Student: The target is the bacterial GlcG protein, or possibly one domain of it: MNFSLATATTIAQETLLHGQRSGAAPLAVAVLDGGGHPIALMRSDGAGFLRTDIATAKAWGALGMGEPSAQLAIRAQKNPEFFTSLAQVSGGRIALAAGGVLCQGVNGEILGAVGVSGDTADADERCAIAGIQAAGLTAIGGPR

The starting design is a 64-residue minibinder: DADTITVRYDGDRPYFVARLPGIDLVELFYELGTPDTPEVDAEVRELIRAAARRAERALAEARR

The two are predicted to dock like this:
């Protein structure tokens, strides 16, 4: 099962709304399908243009490696040599900071990922998780 | 605003570009292989209009 465009739009908008209600800095959000292709991108007024690219890279890396970008960030601290190689293999398309969250469907399948950039990495991740949950889906974020 | 919806292409993949209240960039992409029909176009435009109404409410909330 794939994301519908309606579901991806809901996730993106609810992600931004959570940021607004929780007092986050302006955010960009990217919702990608299971093949790493964008479905919905949104940028709040005041977010820098680079934030959209960073959000995309967080989601893309999470999909490509099969785990949330928060976990990738933890692994990169412990194995910097592998992640230096990964940056080259991926052509620089992975961002190693929290805020890229996998989205799981009702049957346990990975539908895609949500990436967020604009505030602290932890706040970015919380917004992505909130957006996914508002759509009735399961978010796979990093360990706490 | 929803009334300023434009269609662009990433290669052969069409996507809709819009601005909503408080959201200066929205890009919504057709799923790969989706037929380019008036029905699909209308559906996506209605999604954008619904998102615009939601964004308007959110912006009003933020201004309080």
């Amino acid at each position: 099962m794939n994301f519908s465009l309606a579901t991806a739009t809901t996730i993106a908008q609810e992600t931004l709304l959570h940021g607004q209600r929780s007092g986050a800095a302006p955010l960009a959000v990217a919702v990608l399908d299971g093949g790493g292709h964008p479905i919905a991108l949104m940028r709040s007024d005041g977010a820098g243009f680079l934030r959209t690219d960073i959000a995309t890279a967080k989601a893309w890396g999470a999909l490509g490696m099969g785990e949330p970008s928060a976990q990738l960030a933890i692994r990169a601290q412990k194995n910097p040599e592998f992640f230096t190689s990964l940056a080259q293999v991926s052509g620089g398309r992975i961002a190693l900071a929290a805020g890229g969250v996998l989205c799981q469907g009702v049957n346990g399948e990975i539908l895609g990922a949500v990436g967020v950039s604009g505030d602290t990495a932890d706040a970015d991740e919380r917004c992505a998780i909130a957006g996914i949950q508002a759509a009735g889906l399961t978010a796979i974020g990093g360990p706490r | 605003d929803a009334d300023t919806i434009t269609v662009r292409y990433d290669g052969d993949r069409p996507y809709f570009v819009a601005r909503l209240p408080g959201i200066d960039l929205v890009e919504l992409f057709y799923e790969l292989g989706t037929p380019d029909t008036p029905e699909v176009d209308a559906e996506v435009r209605e999604l954008i209009r619904a998102a615009a109404r939601r964004a308007e409410r959110a912006l009003a909330e933020a201004r309080r």

Where do they meet?

Tutor: The binder's third strand pairs, backbone to backbone, with the target strand running from Ile39 to Ser44. Next to it, the binder's helix lies against a helical surface of the target that includes Leu5, Gln13, Gln20 and Arg21. Both the structures and the verdicts on binding come from computation, not measurement. Each step alters the parent sequence, the best binder so far.

Student: What happens with aspartate 24 to glutamate and leucine 25 to asparagine?

Tutor: The pair is predicted to bind more tightly and becomes the parent sequence. On the binder's pairing strand, Glu24 keeps the salt bridge to target Arg43, while its longer side chain also lies along Ser44 and hydrogen bonds to the Gly46 backbone. Asn25 meets Arg43 just as leucine does. The extra reach may help, but the substitutions are not separated.

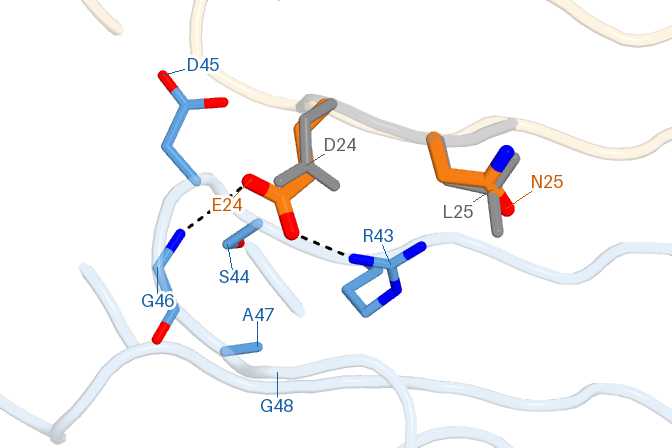
Glu24 and Asn25 beside target Arg43 to Gly48, with old side chains gray, new ones orange and target residues blue. Dashes in these pictures mark polar contacts in a single prediction; only those that persist from model to model count as bonds in the text.

Student: How about aspartate 3 to proline with proline 14 to tyrosine?

Tutor: The calculation strongly disfavors them and finds no reliable binding arrangement. Neither original residue steadily touches the target, so contacts offer no explanation. Moving prolines, which restrict the backbone, might disturb the binder's fold.

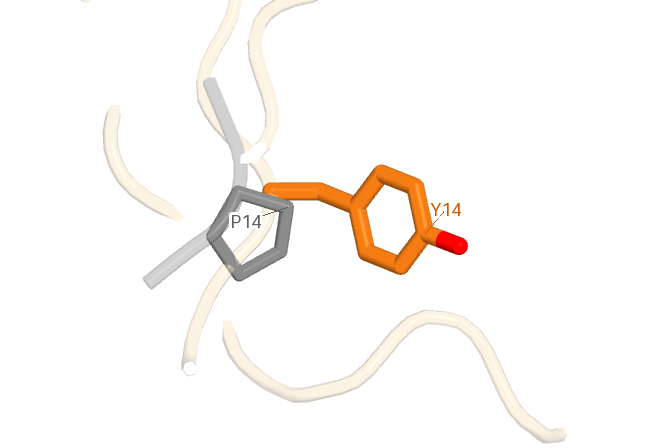
Proline 14 to tyrosine, overlaid on the parent's pose, with no target residue nearby.

Student: And glycine 22 to arginine with valine 26 to phenylalanine?

Tutor: Predicted binding is far weaker, and the binder's placement becomes uncertain. In the parent, loop residue Gly22 makes a backbone hydrogen bond with target Asp45, and Val26 rests on target Met42. Either spot may lack room for a large side chain.

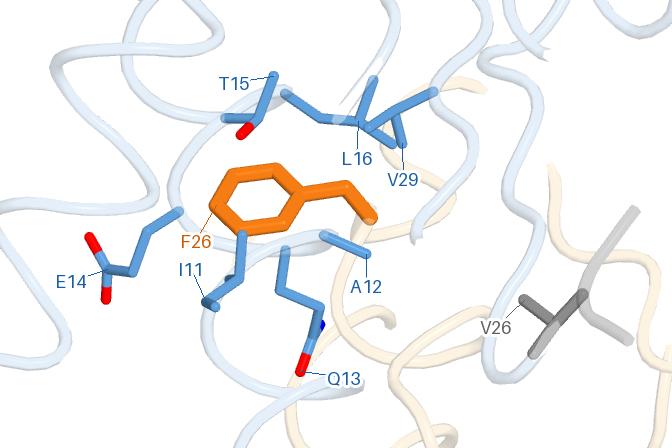
Valine 26 to phenylalanine, overlaid on the parent's pose near target Ile11 to Leu16.

Student: In the binder's helix, what about alanine 55 to valine and alanine 58 to glutamate?

Tutor: That variant is predicted to bind more weakly. Val55, like alanine, only grazes target Gln13. Glu58 gives up a backbone hydrogen bond to target Gln20, touches Leu17 and forms a salt bridge with Arg21. Meanwhile, binder Glu61 loses its own bridge to Arg21, and binder Arg54 loses its hydrogen bond to Gln13. The new salt bridge seems to displace an existing one.

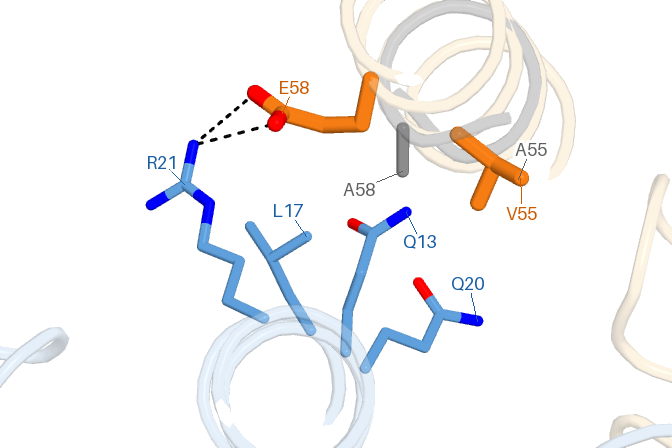
Val55 and Glu58 with target Gln13, Leu17, Gln20 and Arg21.

Student: Suppose we change arginine 13 to glutamate and alanine 55 to glutamate.

Tutor: This is predicted to be very harmful, leaving no dependable model of the complex. From the binder's second strand, Arg13 donates a hydrogen bond to the backbone of target Pro38, which glutamate cannot do. Glu55 could also be awkward so near target Gln13.

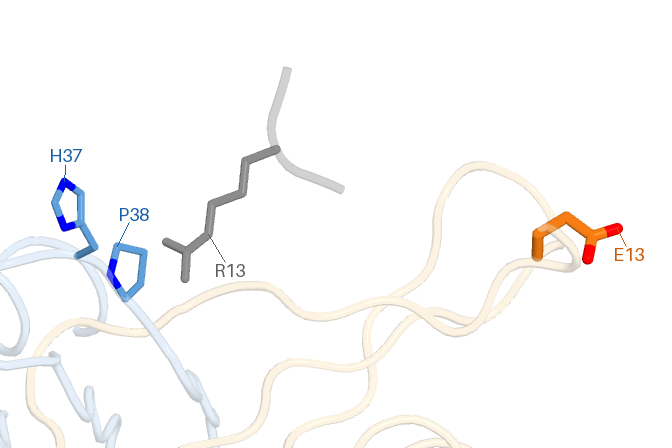
Arginine 13 to glutamate, overlaid on the parent's pose beside target His37 and Pro38.

Student: What comes of glutamate 24 to histidine with phenylalanine 29 to proline?

Tutor: Much weaker predicted binding, with no trustworthy placement. Binder Phe29 covers target Pro38, Ile39 and Leu41 and pairs its backbone with Ile39. Proline lacks a backbone amide hydrogen and suits strands poorly, while His24 lacks the negative charge that complements target Arg43. Both ends of the pairing may suffer.

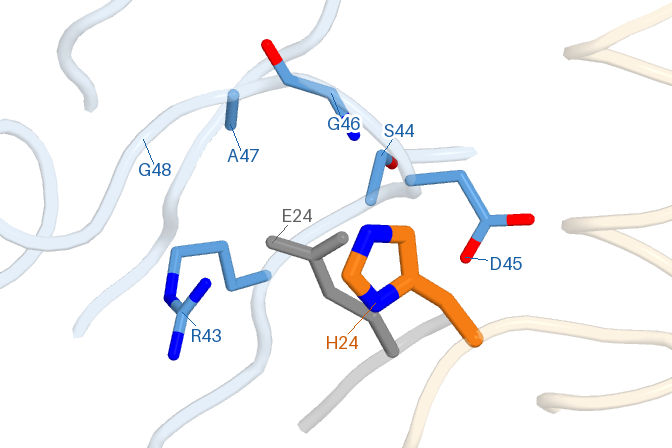
Glutamate 24 to histidine, overlaid on the parent's pose near target Arg43 to Gly48.

Student: What about aspartate 36 to leucine and arginine 57 to alanine?

Tutor: The calculation favors them, and both join Glu24 and Asn25 in the parent sequence. Neither the loop position 36 nor the helix position 57 steadily touches the target, before or after. The contacts leave this gain unexplained, though an effect on the binder's own structure is possible.

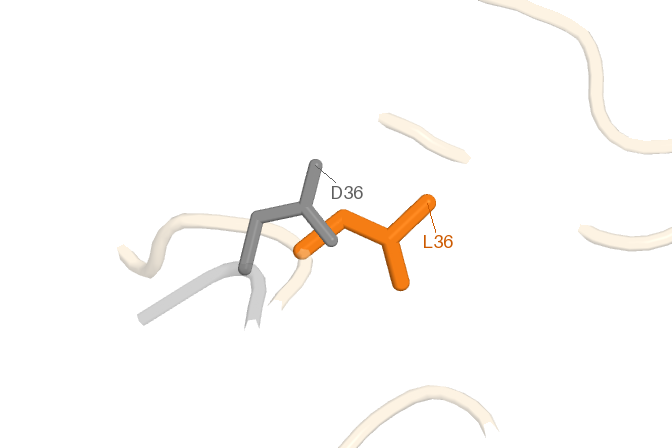
Aspartate 36 to leucine, with no target residue close enough to draw.

Student: Next, tyrosine 30 to arginine and leucine 32 to proline?

Tutor: They are predicted to be harmless but bring no clear gain, so the parent stays. Both sit in a binder loop. Position 30 only brushes target Leu5 with either side chain, and Pro32 loses leucine's contact with target His37, apparently at little cost.

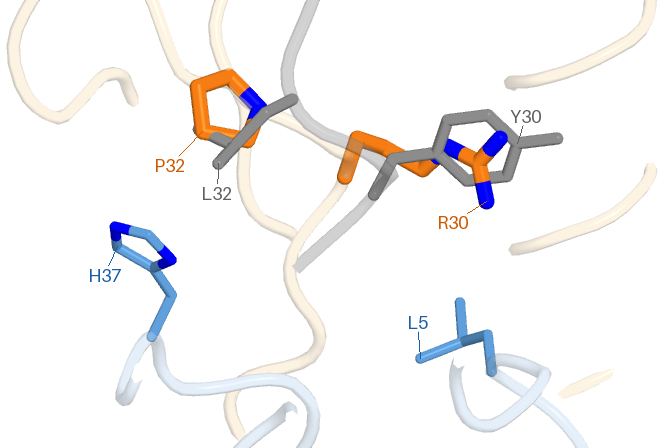
Arg30 and Pro32 with target Leu5 and His37.

Student: And leucine 32 to proline with alanine 2 to proline?

Tutor: Predicted binding is essentially unchanged, and the parent is kept. Binder position 2 makes no steady contact either way. The contact with target His37 disappears again, which supports the idea that it is dispensable.

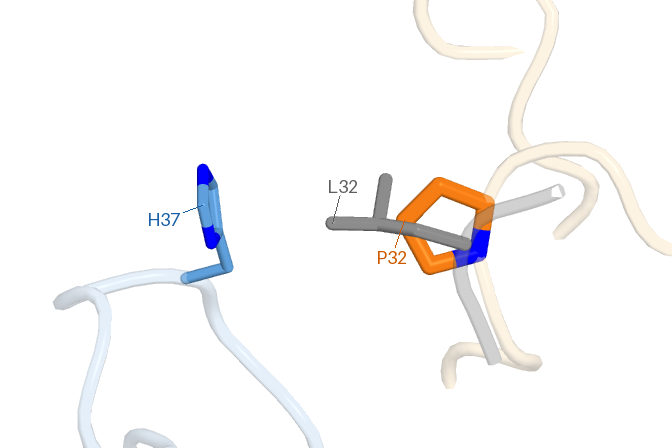
Leucine 32 to proline beside target His37.

Student: How do phenylalanine 29 to tyrosine and leucine 32 to aspartate fare?

Tutor: They are heavily disfavored by the calculation, which cannot settle on a binding position. Tyrosine adds a hydroxyl to the ring that covers the target's nonpolar Pro38, Ile39 and Leu41, where it may fit poorly. Asp32 replaces the leucine beside target His37 with a charge, and could share the blame.

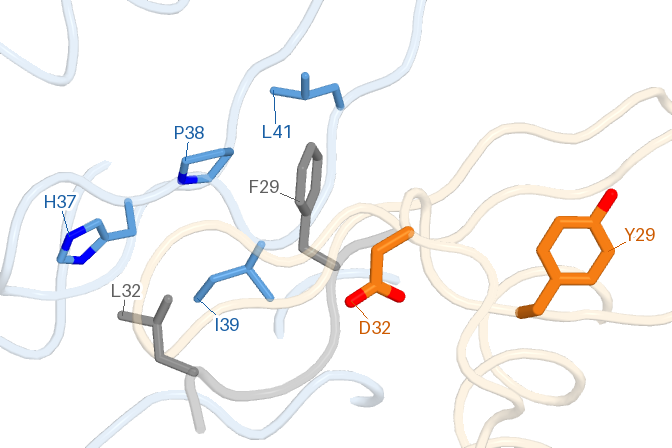
Tyr29 and Asp32, overlaid on the parent's pose near target His37, Pro38, Ile39 and Leu41.

Student: What of arginine 13 to tyrosine with glutamate 61 to lysine?

Tutor: Weaker binding is predicted. Tyr13 only skims target Pro38, without arginine's hydrogen bond. Lys61 carries the same charge as target Arg21, and the salt bridge is gone. Binder Ala62 also leaves target Gln20, suggesting that the end of the helix loosens.

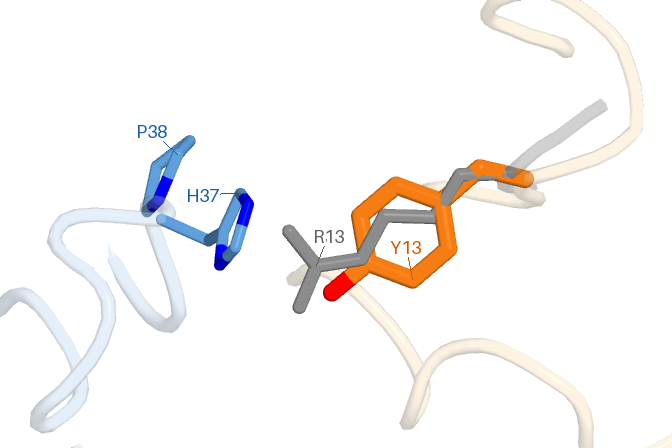
Arginine 13 to tyrosine near target His37 and Pro38.

Student: And glutamate 24 to histidine with phenylalanine 29 to proline, on the present parent?

Tutor: Once more the pair is predicted to bind far more weakly, without a credible placement. Binder Leu36 and Ala57 do not offset the likely damage to strand pairing and to the salt bridge with target Arg43.

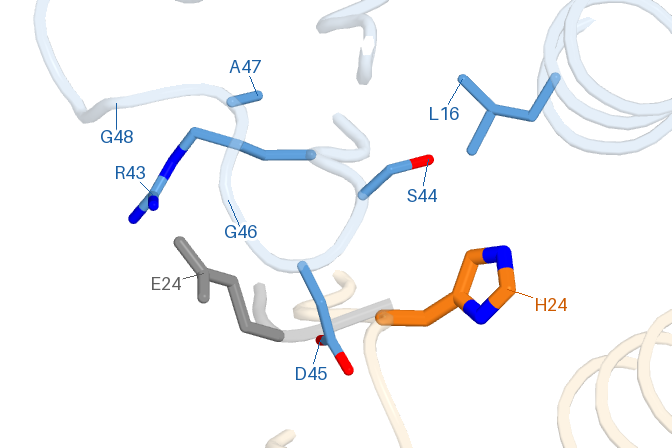
Glutamate 24 to histidine, overlaid on the parent's pose near target Leu16 and Arg43 to Gly48.

Student: What does glutamate 24 to tryptophan do alongside leucine 32 to arginine?

Tutor: The combination is predicted to be harmful. Trp24 abandons target Arg43, instead hydrogen bonding to Gln13 and lying against Leu16 and Met42, which binder Ile23 vacates. The binder's loop rearranges around target Asp45, and its Arg19 gains a salt bridge there. Arg32 loses touch with target His37. The new contacts seem not to repay the lost ones.

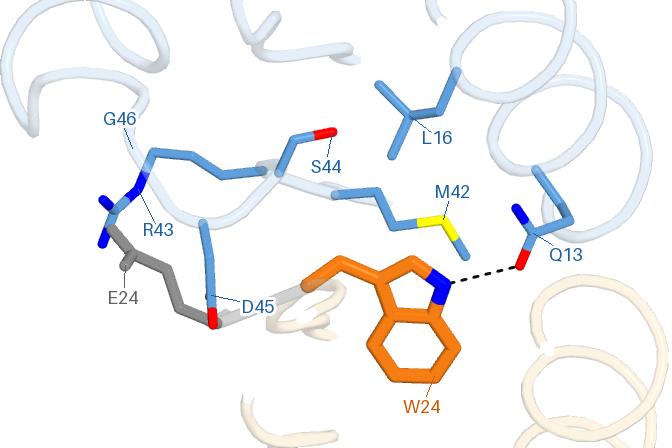
Glutamate 24 to tryptophan among target Gln13, Leu16 and Met42 to Gly46.

Student: Then arginine 13 to serine and alanine 58 to leucine?

Tutor: The calculation disfavors this variant. Ser13 is too short to reach target Pro38. Leu58 touches target Leu17, but its backbone bond to Gln20 goes, as does binder Ala62's contact there. Binder Arg54 trades its hydrogen bond with target Gln13 for a salt bridge with Glu14. As with Glu58, extra bulk may shift the helix.

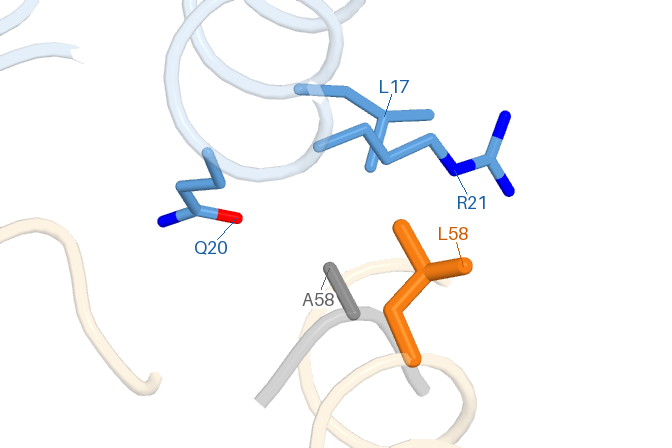
Alanine 58 to leucine near target Leu17, Gln20 and Arg21.

Student: How about glutamate 24 to leucine and glutamate 61 to histidine?

Tutor: A large drop in binding is predicted. The salt bridges to target Arg43 and Arg21 both vanish. Leu24 makes only glancing contacts and no longer pairs its backbone with Arg43, while binder Ile23 comes off target Leu16 and Met42. The two acids plausibly anchor strand and helix, though their shares are unknown.

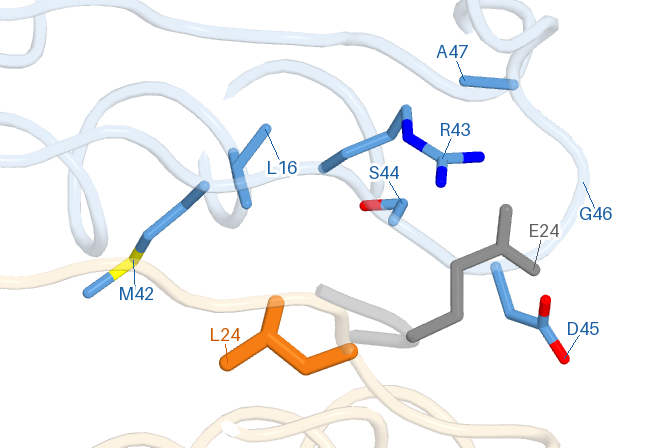
Glutamate 24 to leucine near target Leu16 and Met42 to Ala47.

Student: And glutamate 24 to aspartate with leucine 47 to isoleucine?

Tutor: These are predicted to bind about as well as the parent, which stays. Asp24 keeps the salt bridge and backbone pairing with target Arg43 but misses Ser44 and Gly46. In the binder's helix, Ile47 still touches target Leu5 and Ala6 and adds Thr9. Charge may matter more than length at 24, unless isoleucine masks a loss.

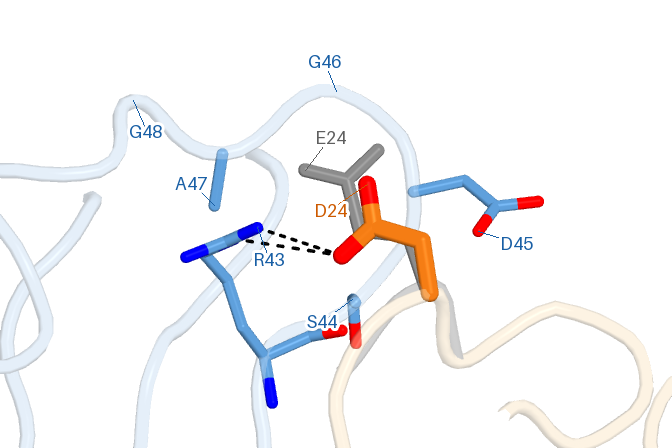
Glutamate 24 to aspartate beside target Arg43 to Gly48.

Student: What about arginine 13 to serine with glycine 22 to histidine?

Tutor: That pair is predicted to bind much more weakly. Ser13 again misses target Pro38, and His22 loses glycine's backbone bond with target Asp45. The binder's helix also lets go of target Gln20 and Arg21, though Ala58 now touches Leu17. Both replacements of Gly22 accompany large losses, hinting that the loop needs glycine's small size or flexibility, but neither comes alone.

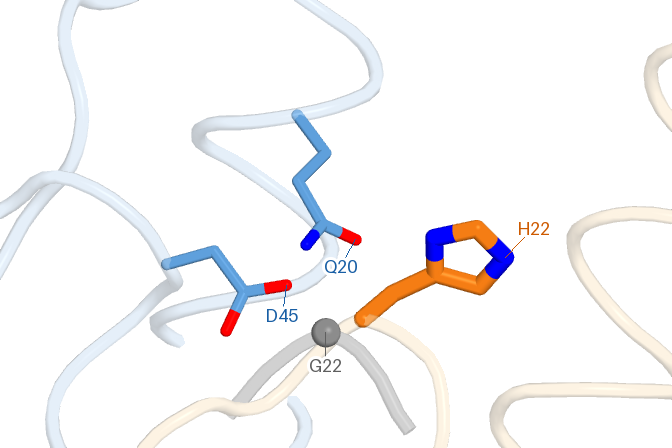
Glycine 22 to histidine near target Gln20 and Asp45.

Student: And phenylalanine 29 to leucine with leucine 32 to glutamate?

Tutor: Binding is predicted to weaken. Leu29 keeps the backbone pairing and still touches target Pro38, Ile39 and Leu41. Glu32 loses target His37, while binder Tyr30 settles against target Leu5. Since Pro32 loses His37 harmlessly, the smaller side chain at 29 or the new charge at 32 is the likelier cause.

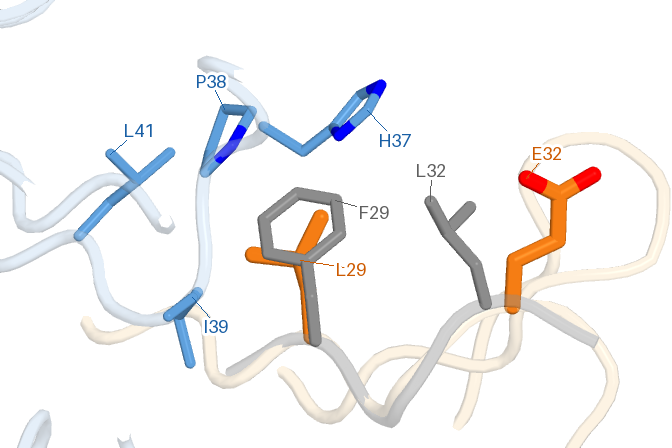
Leu29 and Glu32 with target His37, Pro38, Ile39 and Leu41.

Student: Which design is best overall?

Tutor: The one carrying Glu24, Asn25, Leu36 and Ala57. It is predicted to bind more tightly than the start, with a confidently modelled interface: DADTITVRYDGDRPYFVARLPGIENVELFYELGTPLTPEVDAEVRELIRAAARRAEAALAEARR

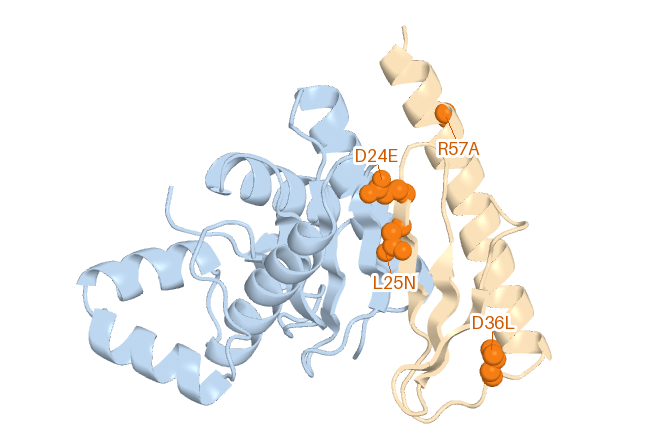
The final complex, with the target pale blue, the binder pale orange and side chains that differ from the start as orange spheres.

Student: So what does this target want from a binder?

Tutor: The predictions favor intact backbone pairing between binder residues 24 to 29 and target Ile39 to Arg43. They favor an acid at binder position 24 for target Arg43, phenylalanine at 29 for the nonpolar patch around Ile39, and glycine at 22 beside Asp45. Arginine at binder position 13 reaches the target's Pro38 backbone, while a small residue at 58 and glutamate at 61 suit target Gln20 and Arg21. The best models also keep nonpolar binder residues Ile23 and Val26 on target Met42, and Leu28, Val44 and Leu47 on target Leu5.

The predictions tolerate proline at binder position 32 and isoleucine at 47. They argue against bulk at 22, 26 or 58, proline or tyrosine at 29, and losing the charges at 13, 24 or 61. Because every substitution comes with a partner, these preferences for individual positions remain inferences.